An exposed tyrosine sits on a strand of this target, with an arginine two positions further along, so an aromatic ring and a positive charge face the binder almost side by side. The target is the single-stranded DNA-binding protein of Actinomycetes, and the sequence used here may be one domain of it. Proteins of this family coat and protect single-stranded DNA while it is copied and repaired.

Target sequence: MDEQNEQRQERAKLRPRQALVGYIDSEPRLTYGQSGVPRLYTRVGVEHFRRDGEDSFVKTGTTFHDMVLFRKTAEEASQKFQQDDRFVAQGYVREFTDQHGNEREEFVATKIGHDMMWTPYTVDRAPQQEAPQREAPGLNRSQAIERDDRPAQQHEPAVMSH

The binder is a small helical protein of 94 residues.

Starting binder sequence: GREEELRELAREARAALRALAEKFGLTEEIYRILERLIEEAAEQGLIENVLNEFYIALDEPDAGEADGFFAAVAQFMSRDLRREFERAVREFRQ

Predicted starting complex, target first:
Amino acid sequence: MDEQNEQRQERAKLRPRQALVGYIDSEPRLTYGQSGVPRLYTRVGVEHFRRDGEDSFVKTGTTFHDMVLFRKTAEEASQKFQQDDRFVAQGYVREFTDQHGNEREEFVATKIGHDMMWTPYTVDRAPQQEAPQREAPGLNRSQAIERDDRPAQQHEPAVMSH
Amino acid sequence: GREEELRELAREARAALRALAEKFGLTEEIYRILERLIEEAAEQGLIENVLNEFYIALDEPDAGEADGFFAAVAQFMSRDLRREFERAVREFRQ
């Protein structure tokens, strides 16, 4: 009994994923490959710093990297990001050999957001088509709508306010 | 919610995998291992990464070498699955 519970607890530990913090250096370009899937390409800048005193830091330079996004995220980002925007993106570094034989790398992002400390924005809180749905008993049970109490975020067909 | 999203992502990944199997001439063993990768990735929140690698491989201008694709997807596999995959890939190359 204790051994299986320990294995379950170890498997449930927090497992963070990679993030890239930087800024959009080139105007994002949206294209469609042979598969027809949307692909967004942009060059991104990453600034580097080192400590040069007790409470002092100096910028040592900027490196530039390729970043790509795919699918719906690519289309949304093409509408919402422009040159100079600061971002935080979740993804991974992909290494490959290009058509000229050179080793290359790119960051393949699956999620991207503005770094809100750099970009003021207002959050639109109007209902979305498929917002996460909390399952809790409520006053609306008397209206013949039953919801699971927890924990699932269940999809209901034709619910536009999700 | 996320359950519906995962179902749709898995469906897309399986369709992409079928196209990749034709493009690279994948063996039945490699195909089944990649199906298990889709399931593993969905449980571990990595399915978008796997799907993106599938699309990258499909978008190559020609058939190209499958080795780049194999190396890319192996990074998302559990240790045991990766060991099975690398063995199957060695046999595929022969």

The tyrosine is the target's Y92 and the arginine its R94. Around them lie a hydrophobic patch made by F70, V108 and V37, a second arginine, R71, and a loop containing G33, Q34 and S35. Further out are R17 and T110 on one side and the strand residues E95, F96, T97 and E103 on another.

In the starting model, the binder's helix 3 does most of the work. Its N49 and E53 rest against Y92, and E53 also forms a hydrogen bond to Y92 and a salt bridge with R94. N52 and I56 cover F70, with N52 reaching V108 and I56 reaching R94. Y55 lies against V37 and R71, L51 also touches R71, and E48 packs against T110. D59 packs against G33 and hydrogen-bonds through its side chain to the backbone of Q34 and S35 and to S35's own side chain. From elsewhere in the binder, E12 on helix 1 forms a salt bridge with R71, the backbone of G45 hydrogen-bonds to R17, and Q75 and F76 on helix 4 touch Y92.

The structures are models, and each change is judged by how favorable the modelled interface looks; nothing here has been measured in a laboratory. Each trial is compared with the parent sequence, meaning the best design up to that point.

Trial 1 combines E4->A on helix 1, L58->D near the end of helix 3, and P61->I in the loop that follows. In this triple variant, the binder's hold on the target is predicted to be weaker, and the parent sequence stays as it was. The old residues offer little to explain this: E4 has no steady contact with the target, while L58 and P61 only graze Q34. The model gives no dependable placement for the changed binder, so its new contacts cannot be read. The contacts do not explain the loss, and the three substitutions cannot be separated.

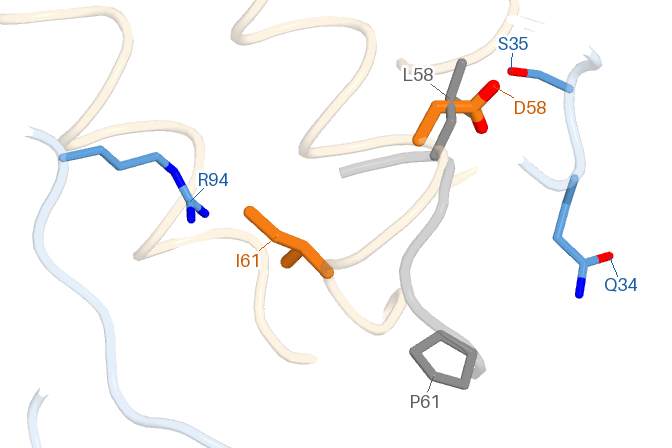
L58->D and P61->I near the target's Q34, S35 and R94, with the old side chains in gray, the new ones in orange and the target's residues in blue. These views use one predicted model apiece and draw its polar contacts as dashes; only those that persist from model to model count as bonds in the text.

Trial 2 makes a single substitution on helix 4, A71->R. This variant will presumably show binding on par with the parent sequence, which is kept. The alanine has no steady contact with the target, and in this model the arginine finds none either. A long, positively charged side chain probably adds little when no target residue is there to meet it.

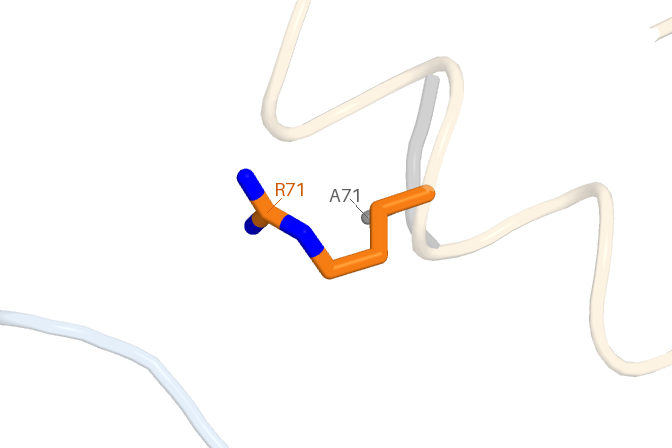
A71->R on the binder's helix 4, with no target residue close enough to be drawn.

Trial 3 changes three positions on helix 3: L46->T, N49->W and I56->Q. If these are introduced into the binder together, binding to the target is expected to weaken, and the parent sequence is retained. Before the change, L46 only brushes R17, N49 packs against Y92, and I56 covers F70 and R94. Afterward the binder has no reliable docked position, so none of these contacts can be confirmed. One plausible contributor is the polar glutamine, which is less suited than isoleucine to the greasy surface of F70. The trial does not show how much each substitution contributes.

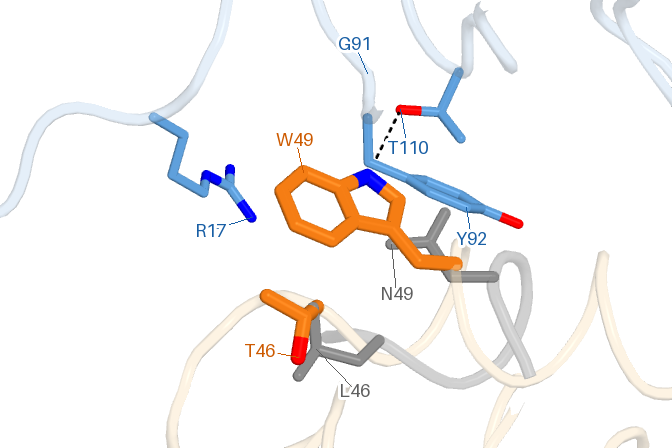
N49->W and L46->T beside the target's R17, G91, Y92 and T110.

Trial 4 joins R2->E on helix 1 with N49->E and I56->M on helix 3. The modelled complex formed by the target and this binder is likely no different in strength from the parent's, so the parent sequence carries on. R2 is away from any steady contact, and so is its replacement. E49 keeps the packing on Y92, adds T110 and forms a salt bridge with R17. M56 still covers F70 and R94 and now reaches V108 as well. Both side chains seem compatible with their surroundings: an acid near an arginine, and a hydrophobic chain on a hydrophobic patch. Why the extra contacts bring no predicted gain is not clear from the model.

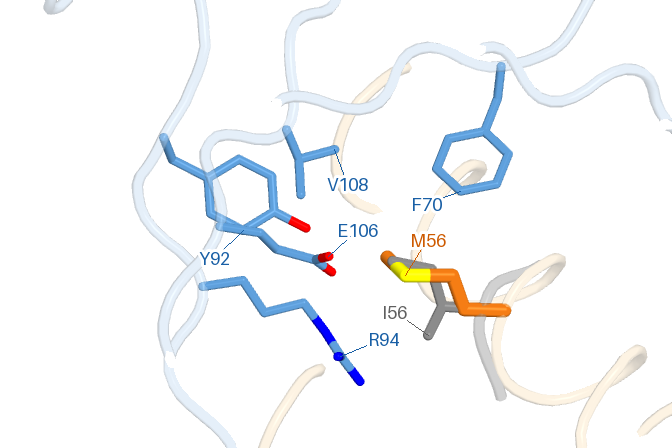
I56->M against the target's F70, Y92, R94, E106 and V108.

Trial 5 is the single substitution Y55->K, in the middle of helix 3. The predicted interaction between the target and this variant suffers badly, and the parent sequence is unchanged. Y55 lies against V37 and R71, where its ring can cover a hydrophobic side chain and the flat end of an arginine. With lysine, the model no longer settles on a trustworthy pose. The likely reason is that lysine gives up the aromatic surface and brings a positive charge toward R71, which is already positive.

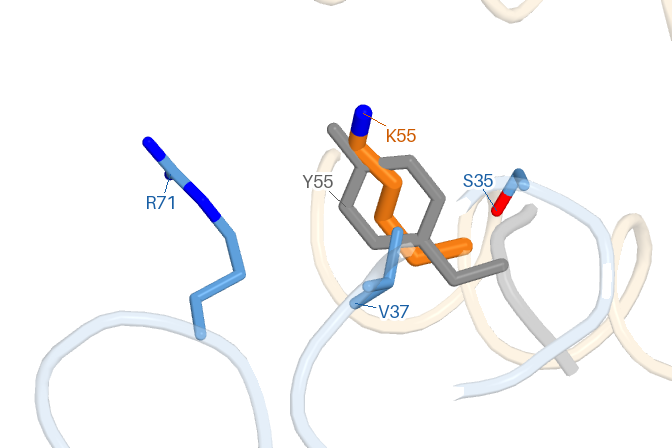
Y55->K next to the target's S35, V37 and R71.

Trial 6 combines E4->K on helix 1 with Y55->V and D59->V on helix 3. Scored against the target, the variant shows a large predicted loss in affinity, and the parent sequence stays in place. E4 makes no steady contact, but the other two residues do. Y55 packs on V37 and R71, while D59 holds the G33 to S35 loop through packing and several hydrogen bonds. The changed binder has no well-defined placement. Valine lacks both the ring of tyrosine and the hydrogen-bonding groups of aspartate, which probably hurts, though the trial cannot divide the loss between the two positions.

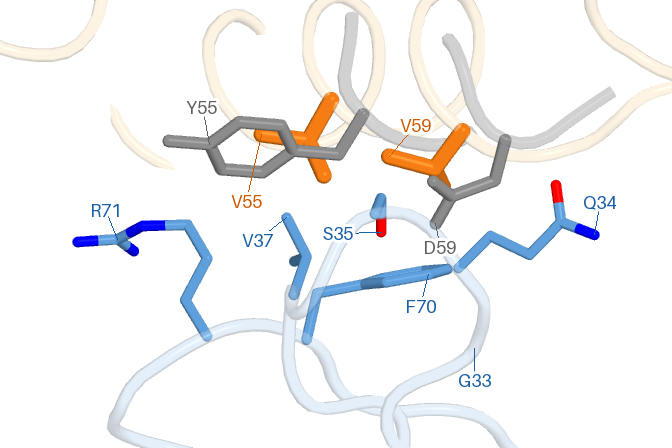
D59->V and Y55->V facing the target's G33, Q34, S35, V37, F70 and R71.

Trial 7 tests N49->L alone. In this variant, the binder's hold on the target is predicted to be far weaker, and the parent sequence remains. N49 packs against Y92, near R17 and T110. The leucine variant gives no pose that can be relied on, so it is unknown whether leucine would keep the contact with the ring. Since leucine is similar in size to asparagine but has no polar group, the loss suggests that this spot favors a polar side chain.

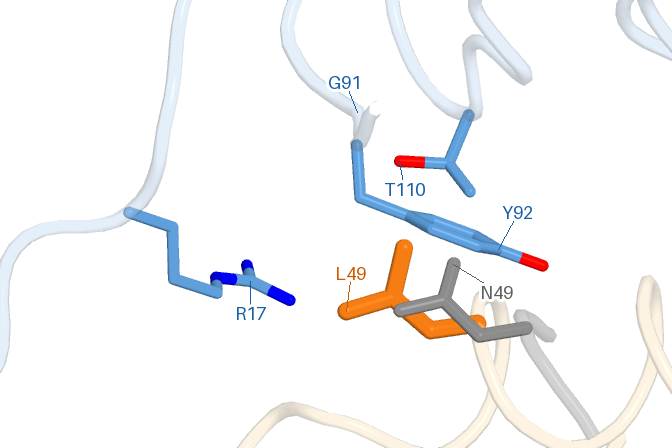
N49->L beside the target's R17, G91, Y92 and T110.

Trial 8 tests E53->R, again on helix 3. This variant will presumably show much weaker binding than the parent sequence, which is kept. E53 has a central role in the model: it packs on Y92, hydrogen-bonds to it and pairs its negative charge with the positive R94. With arginine, the binder's position becomes too uncertain to read. The simplest inference is charge: the substitution replaces an attraction to R94 with a repulsion.

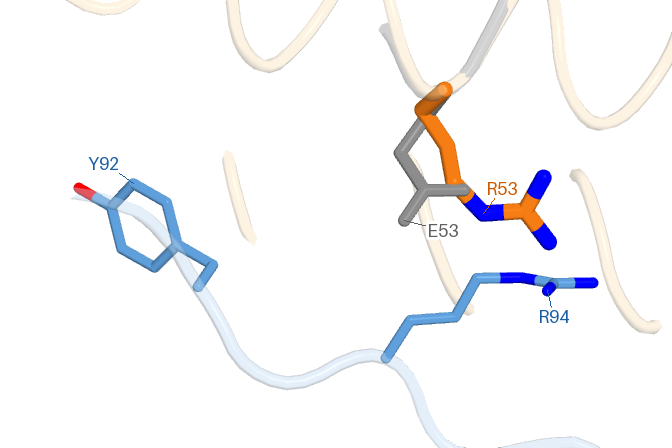
E53->R at the target's Y92 and R94.

Trial 9 tests E3->Q, near the start of helix 1. If this is introduced into the binder, binding to the target is expected to stay about the same, and the parent sequence does not change. Neither the glutamate nor the glutamine makes a steady contact with the target. Removing a charge here probably matters little because it has no close partner.

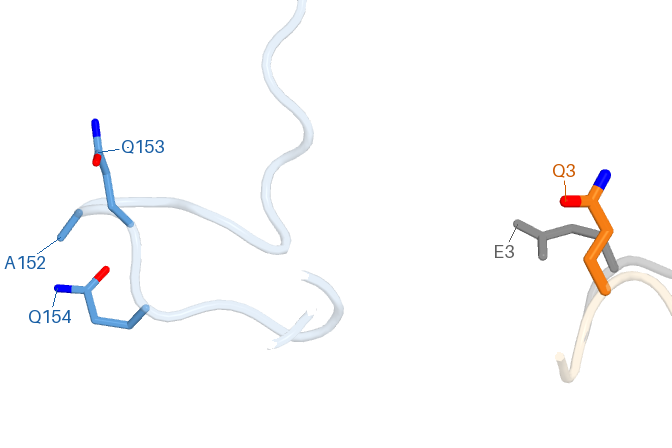
E3->Q in the region of the target's A152, Q153 and Q154.

Trial 10 combines L46->F and D59->I on helix 3 with Q75->L on helix 4. The complex formed by the target and this binder is likely much looser than with the parent sequence, by prediction, and the parent is retained. L46 barely meets R17, Q75 packs on Y92, and D59 makes the hydrogen bonds to Q34 and S35 along with the packing on G33. No dependable pose remains after the change. Isoleucine cannot replace the hydrogen bonds of aspartate, which is a likely part of the problem, but the other two substitutions may also contribute.

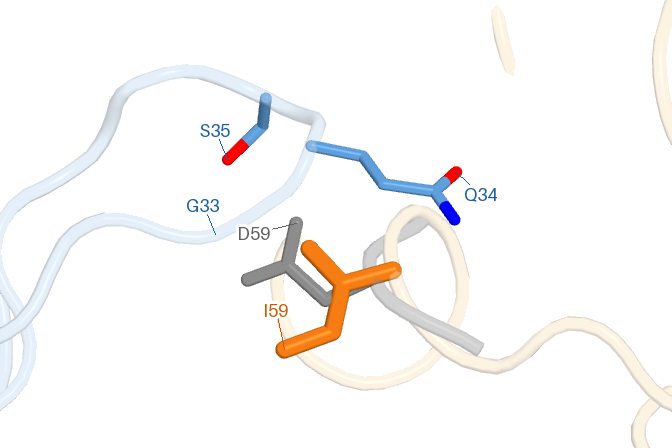
D59->I laid onto the earlier design's pose, near the target's G33, Q34 and S35.

Trial 11 brings together N52->S on helix 3 with G68->N and A71->R on helix 4. The predicted interaction between the target and this variant benefits greatly, and all three substitutions pass into the new parent sequence. At position 52 the contact shrinks: asparagine packs on F70 and V108, serine on F70 only. On helix 4 the interface grows. G68 touches nothing steadily, whereas N68 packs on F96 and its side chain hydrogen-bonds to the backbone of T97. The binder's new R71 packs on E95 and forms salt bridges with the target's E95 and E103. The new polar and charged contacts on helix 4 plausibly outweigh the smaller one at position 52. A71->R had no predicted effect alone in trial 2, so its value may depend on its companions, and the gain belongs to the set.

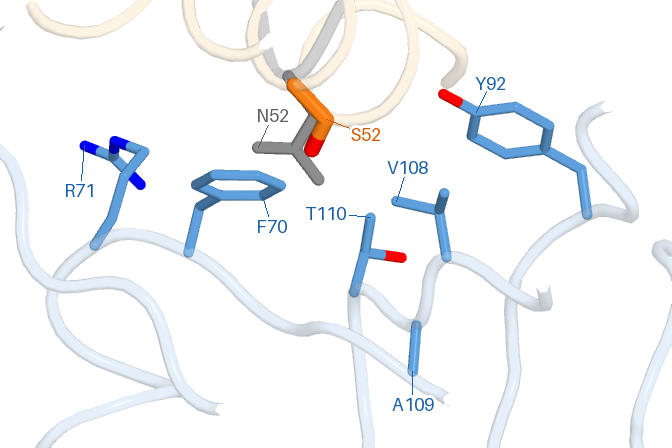
N52->S near the target's F70, R71, Y92, V108, A109 and T110.

Trial 12 returns to position 71 in the new parent sequence, with R71->N on the binder. Scored against the target, this variant shows a predicted loss in affinity, so the binder keeps its arginine. That arginine packs on E95 and pairs with the acids E95 and E103; the asparagine has no steady contact. The neighboring N68 also loses its packing on F96. Asparagine is shorter and uncharged, so it probably cannot replace the arginine's attraction to two acidic residues.

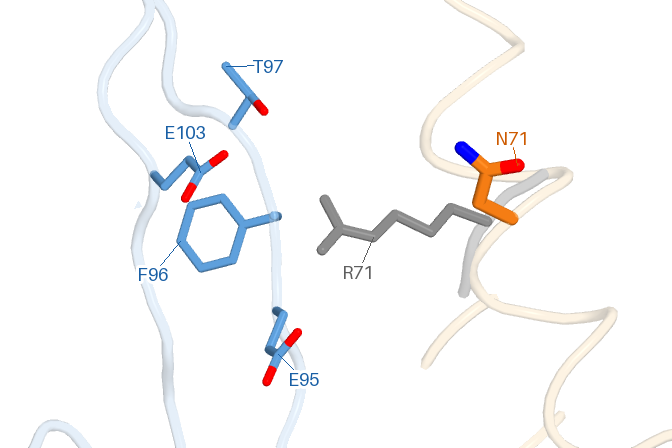
R71->N on the binder, facing the target's E95, F96, T97 and E103.

Trial 13 tests G64->I in the loop before helix 4. In this variant, the binder's hold on the target is predicted to be unchanged, and the parent sequence stays. Neither the glycine nor the isoleucine makes a steady contact. The added hydrophobic bulk probably has no surface on the target to cover.

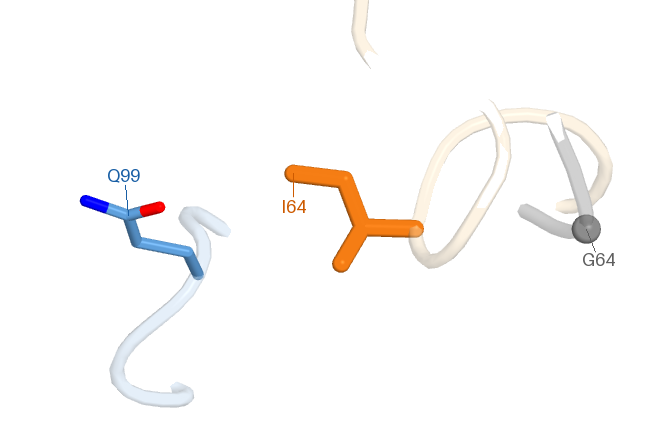
G64->I, with the old binder laid onto the new pose, near the target's Q99.

Trial 14 tests Y55->R in the improved parent sequence. This variant will presumably show far weaker binding than the parent, which is kept. Y55 now packs on F70 as well as on V37 and the target's R71. With arginine, the model again offers no pose worth trusting. As with lysine, the substitution removes the aromatic ring and places a positive charge near the target's R71, which likely accounts for the loss.

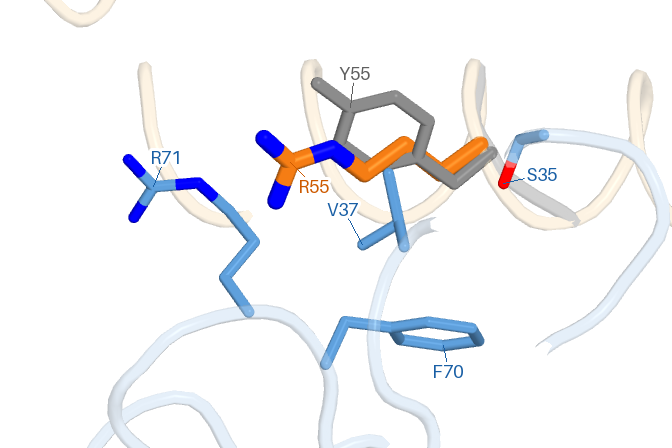
Y55->R laid onto the earlier design's pose, near the target's S35, V37, F70 and R71.

Trial 15 tests D59->N. If this is introduced into the binder, binding to the target is expected to stay about the same, and the parent sequence keeps its aspartate. The asparagine loses the packing on G33 but keeps the side-chain hydrogen bonds to the backbone of Q34 and S35 and to S35 itself. The negative charge therefore seems less important here than a compact side chain that can hydrogen-bond.

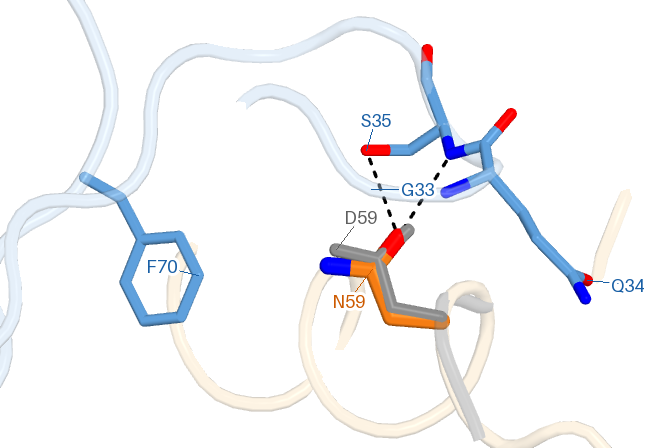
D59->N at the target's G33, Q34, S35 and F70.

Trial 16 changes three neighbors on helix 3: N49->I, L51->N and E53->L. The complex formed by the target and this binder is likely looser than with the parent sequence, by prediction, and the parent is retained. This time the new contacts can be read. I49 still packs on Y92, N51 hardly meets the target's R71, and L53 keeps only its packing on Y92. E53's hydrogen bond to Y92 and its salt bridge with R94 are gone. Two contacts appear elsewhere, L9 packing on the target's R71 and S52 hydrogen-bonding to Y92, but they do not rescue the prediction. Losing the negative charge opposite R94 is a likely contributor, although the three substitutions are not separated.

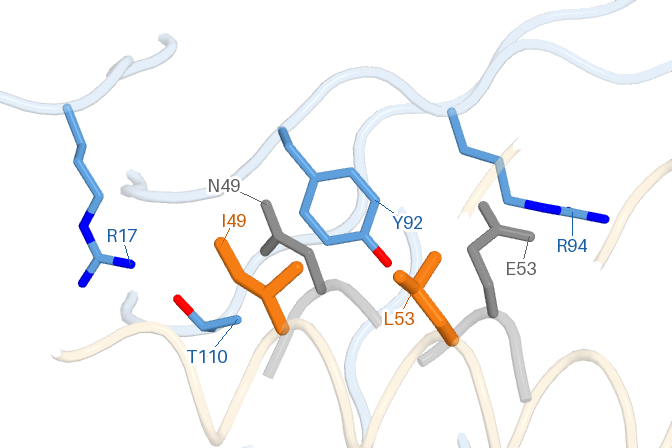
E53->L and N49->I near the target's R17, Y92, R94 and T110.

Trial 17 combines E12->I on helix 1, E60->R in the loop after helix 3, and Q75->I on helix 4. The predicted interaction between the target and this variant suffers, and the parent sequence is unchanged. E12 forms a salt bridge with the target's R71, while I12 barely reaches it. E60 only grazes Q34, but R60 brings a positive charge close to R94. Q75 lightly touches Y92 and V93, and I75 keeps only a slight contact with Y92. Less favorable charge pairing at the two target arginines probably contributes, though no single substitution can be blamed.

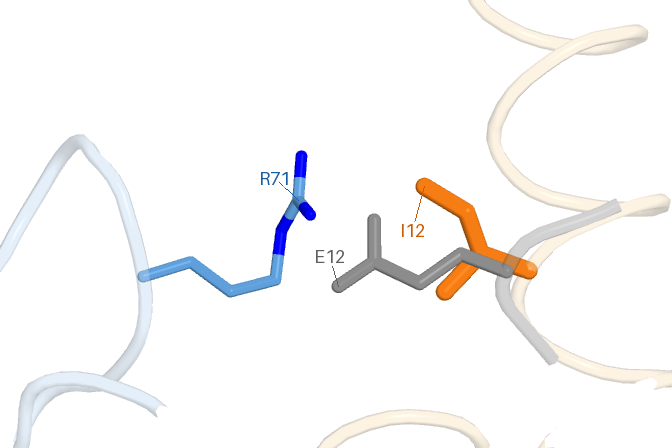
E12->I facing the target's R71.

Trial 18 tests S52->I on helix 3. Scored against the target, this variant shows a predicted gain in affinity, and the isoleucine enters the parent sequence. The serine packs on F70 alone; the isoleucine covers both F70 and V108. Elsewhere, the binder's E48 gains a salt bridge with the target's R71. A larger hydrophobic side chain probably suits this hydrophobic patch better than a small polar one.

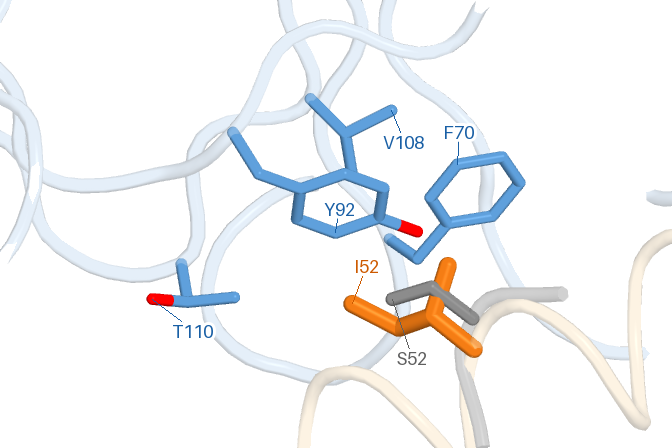
S52->I against the target's F70, Y92, V108 and T110.

The series ends here, and the variant from trial 18 is the best overall. It differs from the starting binder by N52->I, G68->N and A71->R, and it is predicted to bind far better, with a confidently modelled interface.

Final binder sequence: GREEELRELAREARAALRALAEKFGLTEEIYRILERLIEEAAEQGLIENVLIEFYIALDEPDAGEADNFFRAVAQFMSRDLRREFERAVREFRQ

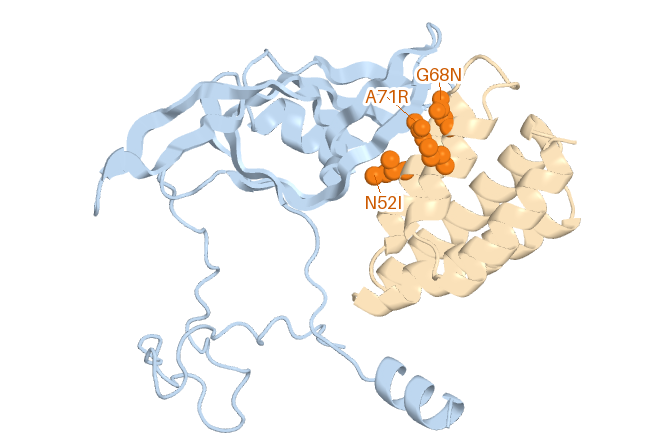
The whole final complex, with the target in pale blue, the binder in pale orange and the side chains that differ from the start shown as orange spheres.

What this target wants, as far as the predictions go, is a helix that matches its hydrophobic patch and its arginines at the same time. At position 55 they favor tyrosine against V37 and the target's R71: lysine and arginine each fail badly alone, and valine appears in a variant that also fails badly. At position 52 they favor a hydrophobic side chain large enough to cover F70 and V108, as isoleucine does. Position 56 probably wants the same character, since methionine is tolerated in a combination while glutamine appears in a losing one.

Position 53 calls for an acid to pair with R94 and hydrogen-bond to Y92. Reversing its charge is predicted to be very costly, and leucine appears in a weaker combination. Position 12 may also want an acid, for the target's R71, but that rests on one mixed trial. Position 59 needs a compact side chain that can hydrogen-bond to the loop at Q34 and S35; aspartate and asparagine serve about equally, while valine and isoleucine occur only in combinations that do much worse. Position 49, against Y92, favors a polar residue: asparagine works, glutamate is tolerated in company, and leucine alone is predicted to be very harmful.

On helix 4, an arginine at position 71 is favored for meeting E95 and E103, at least alongside the other changes of trial 11, because alone in the starting binder it made no difference. N68 adds contacts with F96 and T97, but its own contribution is never isolated.

The predictions advise against placing positive charge near the target's R71 or R94, or giving up the hydrogen bonds to the Q34 and S35 loop. They expect little from changes such as E3->Q or G64->I, where neither the old nor the new side chain meets the target.